User: The target is a plasmid stabilization protein from Bacteroidota, and the binder is a 94-residue minibinder.

Target sequence: MVKKKLPEIRWAQSAETSLRKAYQHIKETSVVNAENVKKTIIGMIDKLPENPQRYAVDKFKRNNPGNYRAFEKYNYRIAYKHTDKEIHILRIRHVRQEPLEY

Starting binder: LKELYDQMLQARQQPNVTPNDFTTVYVNYFIENGDDGGDDDDDYDEDDPEASLAAALSGGTPEQRRRRLRRFRFRLRMRSRLMYFKSQYELANQ

This is the structural model for those sequences.
């Protein structure tokens, strides 16, 4: 294997909880849609170690040094921090919630 | 938590498994089976369990604290499974 060691993914507990709440909420009306949302968002996160800079810098991160980024899928915004060793999933929020800087 | 252990055993048997594969198993399990604990948001450092416990015990009603403590303990058990499998991957690749 010629591939270098990729950054490890770590989830903030609040991000895990937010995705679980989204999953359980959607499941009340459609199990299939809940599974698709979960699989797709987790799948996008799983690809971040290969290219951590794929998505734009997070405009909600105060004083962002350039390694806090976010993407949106299914009206959820997923914010993450990347270093050479780690991808840290920081927040998952519905885009219709009031935006909060952090 | 027997199901989480079995799912991680299945993932370990796949070719080219990485530590991130165990993280994926853990997160899928939590999303399906975790204790959501109500409306509280948690934003604490997972590398500092003592600080996380202190946060779970600080503020709110006694019921809110009990709920946060239950979530902390459940997550601690799940993370122990995750760390066990990740450490075995590192040993196997030495």
């Amino acid at each position: 294997m010629v591939k270098k060691k990729l950054p490890e993914i770590r989830w903030a507990q609040s991000a895990e909880t937010s995705l679980r709440k989204a999953y359980q909420h959607i499941k009340e009306t459609s199990v299939v849609n809940a599974e698709n949302v979960k699989k797709t968002i987790i799948g996008m996160i799983d690809k971040l170690p290969e290219n951590p800079q794929r998505y734009a810098v997070d405009k909600f991160k105060r004083n962002n040094p350039g390694n806090y980024r976010a993407f949106e899928k299914y009206n959820y915004r997923i914010a993450y921090k990347h270093t050479d060793k780690e991808i840290h999933i920081l927040r998952i929020r519905h885009v219709r919630q009031e935006p909060l800087e952090y | 938590l027997k199901e989480l252990y079995d799912q991680m055993l299945q993932a370990r048997q796949q070719p080219n498994v990485t530590p991130n594969d165990f993280t994926t198993v853990y997160v899928n399990y939590f999303i399906e089976n975790g204790d959501d604990g109500g409306d509280d948001d948690d934003d604490y450092d997972e590398d500092d369990p003592e600080a996380s416990l202190a946060a779970a015990l600080s503020g709110g009603t006694p019921e809110q604290r009990r709920r946060r403590l239950r979530r902390f303990r459940f997550r601690l058990r799940m993370r122990s499974r995750l760390m066990y499998f990740k450490s075995q991957y590192e040993l196997a690749n030495q």

Where does the binder sit?

Reply: It covers a target strand, Glu8 to Trp11, and the neighbouring helical surface. There the target mixes hydrophobic side chains, such as Leu19 and Tyr23, with charged ones, including Glu16, Arg20 and Lys38. The binder meets it with helix 2, helix 4 and an acidic loop. All structures and outcomes here come from computation, and none has been measured in an experiment.

User: What does G34Y+E90Y do to the starting binder?

Reply: Predicted binding is improved, and this mutant becomes the running best. In the loop, Gly34's backbone hydrogen bond to target Arg20 gives way to Tyr34 resting against that arginine. On helix 4, Glu90 sits near the like-charged target Glu8, whereas Tyr90 touches it and forms a hydrogen bond. Relief of repulsion plausibly helps, though the two substitutions cannot be credited separately.

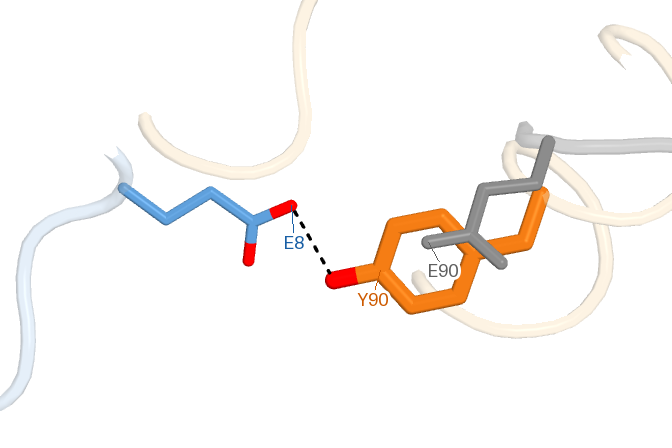
E90Y beside target Glu8, with the old side chain gray, the new one orange and the target blue. Here and below, any dashes link polar atoms that lie close in one sampled model; the text follows the consensus of the predictions, so the two can differ.

User: Building on that, what about N28D+I31D in helix 2?

Reply: Predicted binding is greatly reduced. In the running best, Asn28 hydrogen-bonds to target Lys38, and Ile31 nestles among the target's Leu19, Arg20, Tyr23 and Lys38. The mutant cannot be placed reliably. Burying a charged aspartate among those carbon-rich side chains is probably costly, although Asp28 may contribute.

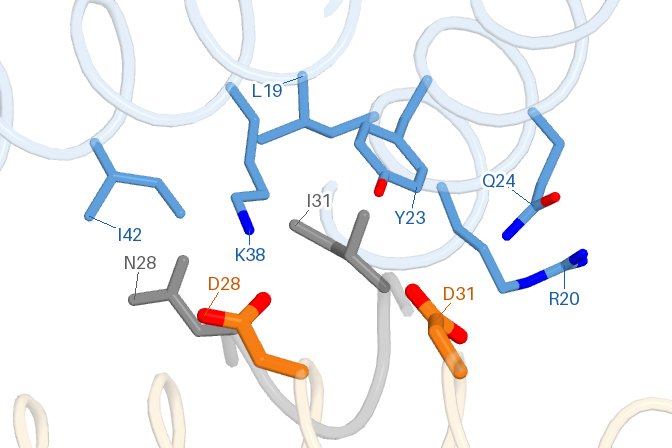
N28D+I31D laid onto the earlier pose, with target Leu19, Arg20, Tyr23, Gln24, Lys38 and Ile42.

User: How does E32F+D40T fare?

Reply: It reduces predicted binding. Glu32 on helix 2 lies against target Tyr23 and forms a salt bridge with target Lys38, despite the target's Glu35 nearby. Phe32 holds no lasting contact. In the loop, Thr40 only grazes target Lys21, Asp40's salt-bridge partner. Losing either charge pair could explain the result.

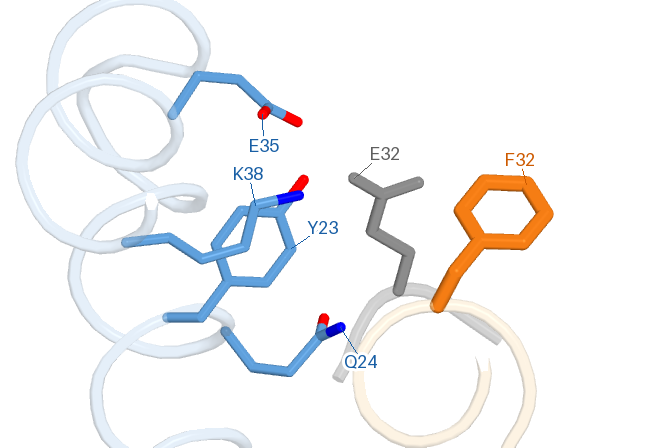
E32F with target Tyr23, Gln24, Glu35 and Lys38.

User: And F72R+Y90K, both on helix 4?

Reply: Predicted binding is reduced. Position 72 has no stable target contact with either side chain. Lys90 gains a salt bridge to target Glu8 but gives up tyrosine's packing and hydrogen bond. An exposed charge pair may be worth less than that ring, or Arg72 may act indirectly.

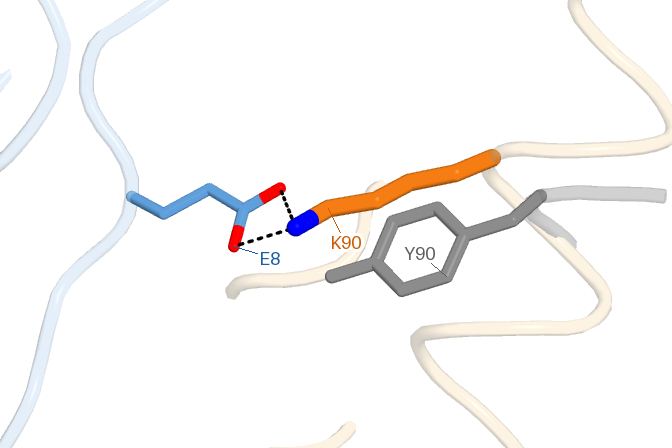
Y90K beside target Glu8.

User: What happens with Y26R+D45N?

Reply: This mutant improves predicted binding and becomes the running best. On helix 2, Tyr26 hardly reaches target Glu16, while the long, positive Arg26 forms a salt bridge with it. In the loop, Asp45 brushes target Gln13 and Asn45 has no steady partner. The new bridge is an appealing explanation, but removing a charge from the acidic loop could also matter.

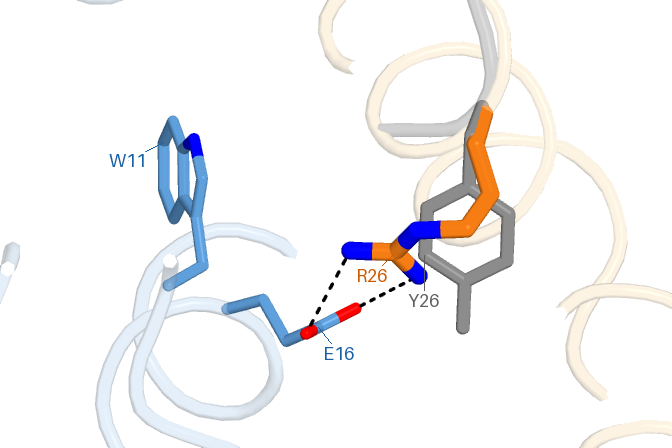
Y26R with target Trp11 and Glu16.

User: From there, what does Y34G+N45D do?

Reply: Predicted binding is sharply reduced. Both loop positions return to their starting residues. Gly34 swaps the ring's packing against target Arg20 for a backbone hydrogen bond, and position 45 holds no target contact either way. Binder Asn28 also loses its bond to target Lys38, and binder Asp40 its packing against target Lys21. Neither substitution can be blamed alone.

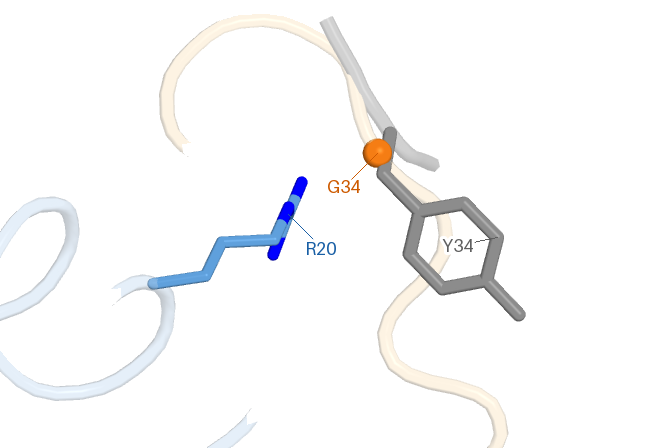
Y34G beside target Arg20.

User: What about E32Q+D42L?

Reply: The pair greatly reduces predicted binding. Gln32 stays against target Tyr23 and hydrogen-bonds to the target's Glu35 and Lys38, but a neutral amide cannot keep the salt bridge. In the loop, Asp42's hydrogen bond to target Thr17 is replaced by a backbone bond between Leu42 and target Gln13. Binder Phe30 and Tyr34 also lose some packing, so both lost charge and rearrangement may be involved.

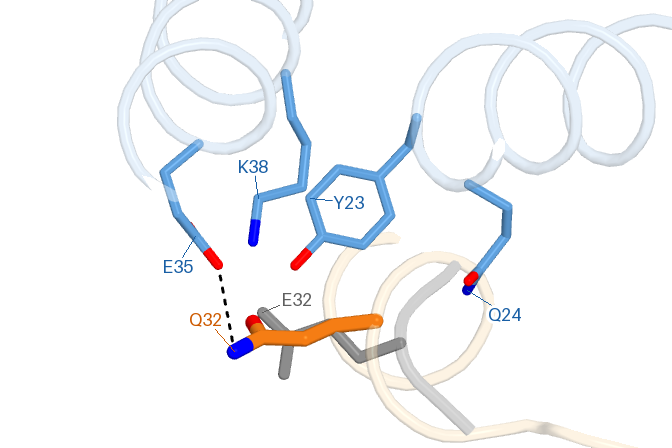
E32Q with target Tyr23, Gln24, Glu35 and Lys38.

User: How does Y34G+D42Y compare?

Reply: Predicted binding is essentially unchanged, so the running best stays. Gly34 again trades packing for a backbone bond to target Arg20, and Tyr42 exchanges the bond to target Thr17 for a backbone bond to target Gln13. Binder Asp40 lets go of target Lys21, while binder Asp36 settles against the target's Thr17 and Lys21. These gains and losses may cancel.

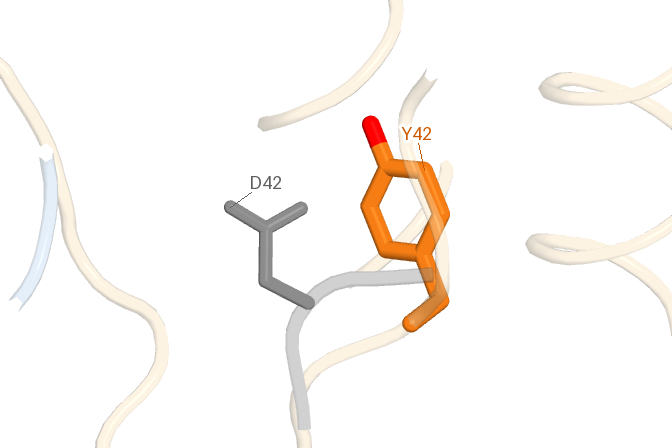
D42Y, with the old binder laid onto the new pose and no target residue near enough to draw.

User: And R26E+K86R?

Reply: Predicted binding is greatly reduced. The running best has salt bridges from Arg26 to target Glu16 and from Lys86, on helix 4, to target Glu8. The mutant has no dependable modelled position. Since Arg86 preserves its charge, the likelier cause is repulsion between Glu26 and target Glu16.

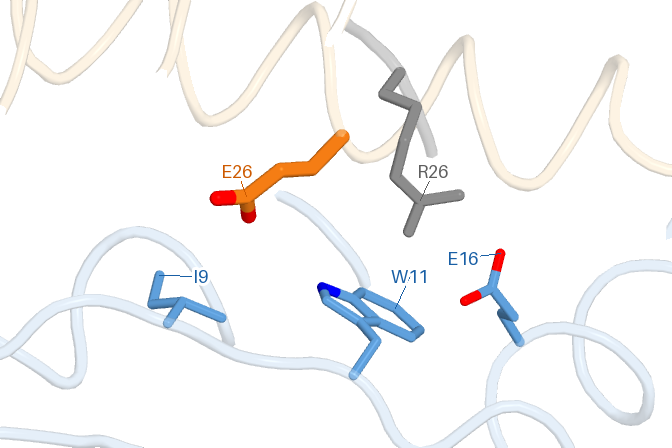
R26E laid onto the earlier pose, with target Ile9, Trp11 and Glu16.

User: What comes of Y34G+Y89W?

Reply: It leaves predicted binding about unchanged and is not carried forward. Neither aromatic residue at position 89, on helix 4, steadily engages the target. Tyr34's packing disappears, but the backbones of Gly34 and Ile31 both bond to target Arg20. The ring at 34 therefore seems dispensable in some combinations.

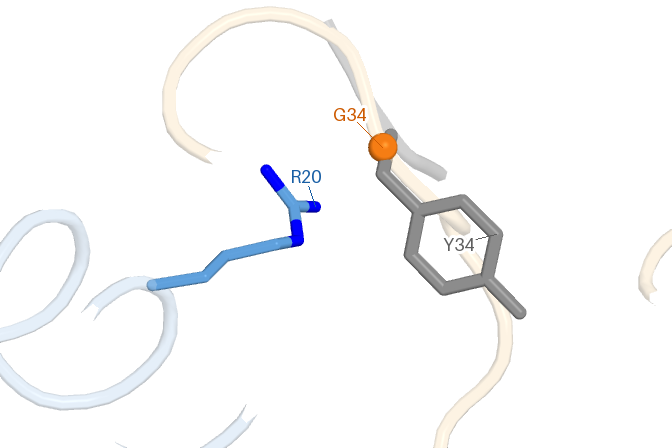
Y34G next to target Arg20.

User: What about D35E+D42Y in the loop?

Reply: Predicted binding is improved, making this the running best. Binder Glu35 just reaches target Arg20, where Asp35 has no regular contact. Tyr42 drops Asp42's bond to target Thr17 and only skims target Gln13, while binder Asp40 loses its bridge to target Lys21. These contacts do not explain the gain.

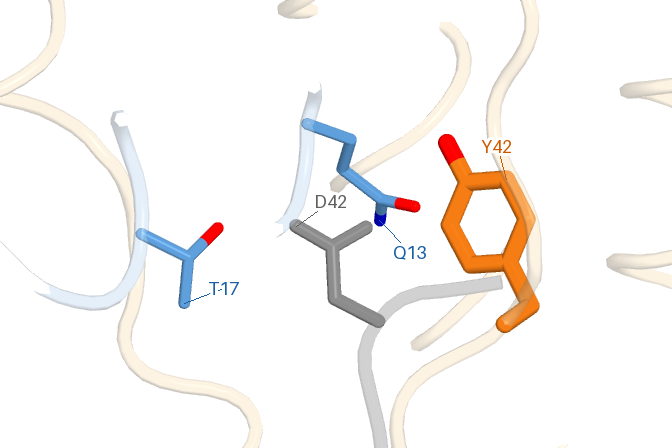
D42Y with target Gln13 and Thr17.

User: On that background, how does F30I+E32R do?

Reply: Predicted binding is strongly reduced. Phe30, on helix 2, spreads across the target's Glu16, Thr17 and Arg20, and Glu32 pairs with target Lys38. No trustworthy arrangement emerges for the mutant. Branched isoleucine may cover that surface less well than a flat ring, and Arg32 would put a positive charge near the lysine.

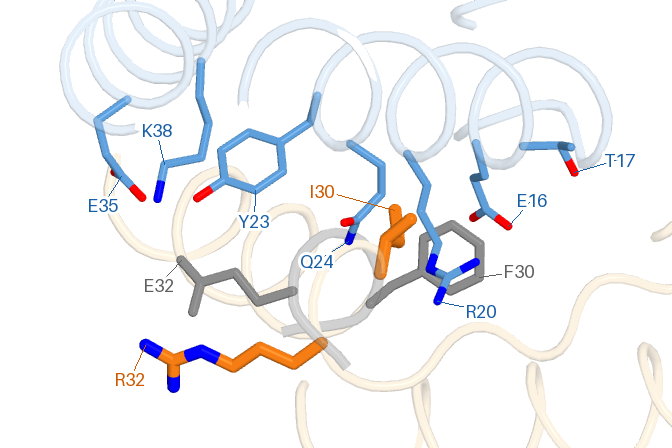
F30I+E32R with target Glu16, Thr17, Arg20, Tyr23, Gln24, Glu35 and Lys38.

User: And R26L+F30Y?

Reply: This mutant reduces predicted binding. Tyr30 retains phenylalanine's contacts and adds a hydrogen bond to target Thr17. Leu26, however, scarcely meets target Glu16 and cannot replace Arg26's salt bridge. That loss seems the likelier cause, although the new hydroxyl could carry its own cost.

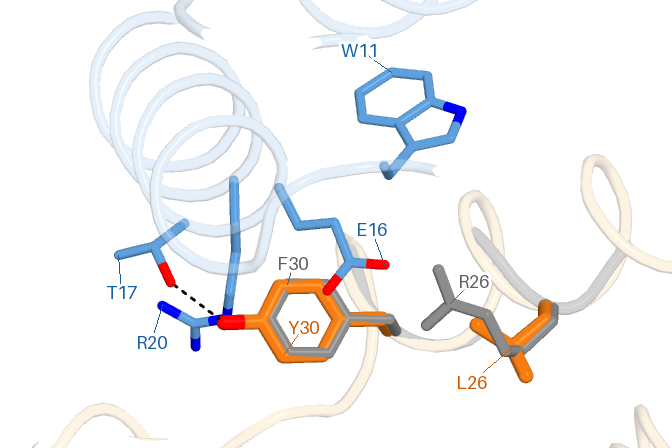
R26L+F30Y with target Trp11, Glu16, Thr17 and Arg20.

User: What does F30E+Y34L do?

Reply: Predicted binding is greatly reduced. Both original rings lean on target Arg20, and Tyr34 now also bonds to it through its backbone. The mutant's placement is too uncertain to read contacts from. It presumably suffers from losing aromatic surface and bringing Glu30 near the negative target Glu16.

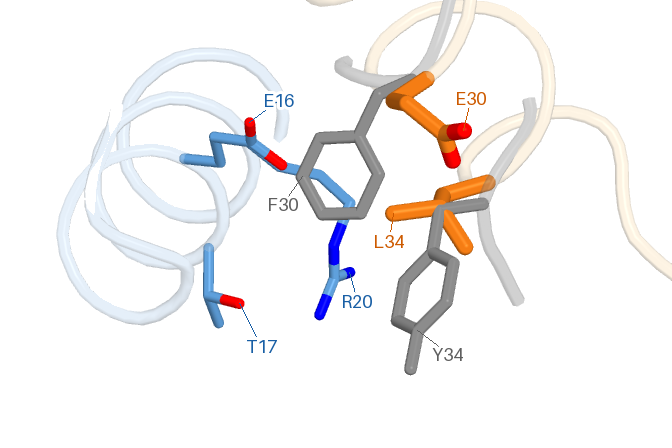
F30E+Y34L with target Glu16, Thr17 and Arg20.

User: How about Y34G+Y90K?

Reply: Together they sharply reduce predicted binding. Gly34 keeps the backbone bond to target Arg20 but loses the packing. Lys90 gives up Tyr90's hydrogen bond to target Glu8 and this time finds no stable partner. Both mutants carrying Lys90 fall behind, which suggests a preference for tyrosine there without isolating it.

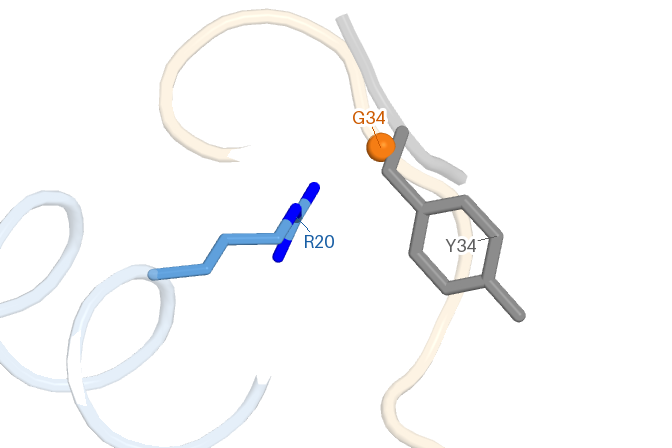
Y34G alongside target Arg20.

User: What is the effect of D6E+D36G?

Reply: Predicted binding is greatly reduced. Position 6, on helix 1, has no steady target contact before or after. In the loop, Asp36 lightly brushes the target's Arg20 and Lys21, and Gly36 loses even that. So small a contact change does not account for the drop, though glycine might loosen the loop.

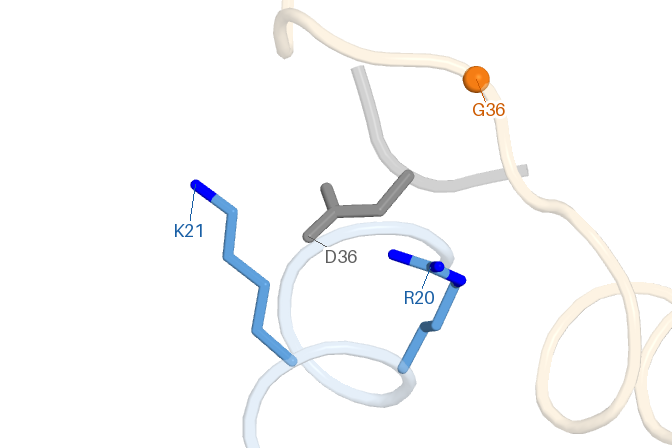
D36G with target Arg20 and Lys21.

User: And F30I+E32Q?

Reply: Predicted binding is heavily reduced. The substitutions remove the ring lying across the target's Glu16, Thr17 and Arg20 and the charge that pairs with target Lys38, and the mutant has no reliable bound arrangement. Each also appears in another mutant with a large loss, but neither is examined alone.

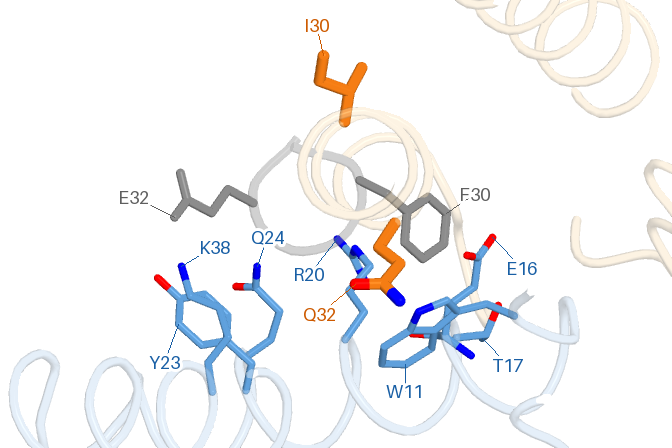
F30I+E32Q laid onto the earlier pose, with target Trp11, Glu16, Thr17, Arg20, Tyr23, Gln24 and Lys38.

User: Which design ranks highest overall?

Reply: The one carrying Y26R+G34Y+D35E+D42Y+D45N+E90Y. Its predicted binding is greatly improved over the start, and its interface is modelled with confidence.

Its sequence: LKELYDQMLQARQQPNVTPNDFTTVRVNYFIENYEDGGDDDYDYNEDDPEASLAAALSGGTPEQRRRRLRRFRFRLRMRSRLMYFKSQYYLANQ

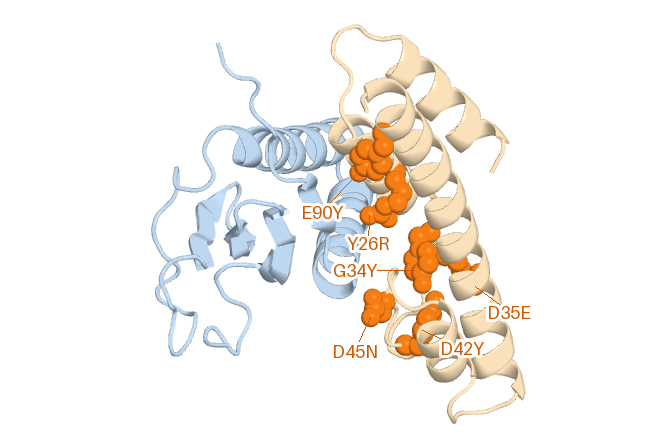
The whole final complex, with the target pale blue, the binder pale orange and side chains that differ from the start as orange spheres.

User: What does this target want from a binder?

Reply: The predictions favor an interface carried by helix 2, with an aromatic ring at 30 across the target's Glu16, Thr17 and Arg20, and a hydrophobic residue at 31 beside the target's Leu19 and Tyr23. Complementary charges flank this centre: binder Arg26 for target Glu16, and binder Glu32 for target Lys38. Binder Asn20 bonds to the target backbone at Pro7 and Ile9, and binder Val27 lies against target Trp11, though neither position is varied.

On helix 4, the favored design offers Arg75 to target Glu16, and Lys86 and a hydrogen-bonding Tyr90 to target Glu8. In the loop, Tyr34 covers target Arg20, although glycine is tolerated in some combinations.

Because the substitutions come in pairs, preferences at single positions are inferences. With that limit, the predictions favor avoiding acids at 26, 30 and 31, a nonaromatic residue at 30, loss of the negative charge at 32, and lysine at 90. They also argue against assuming that a residue with little target contact is free to change.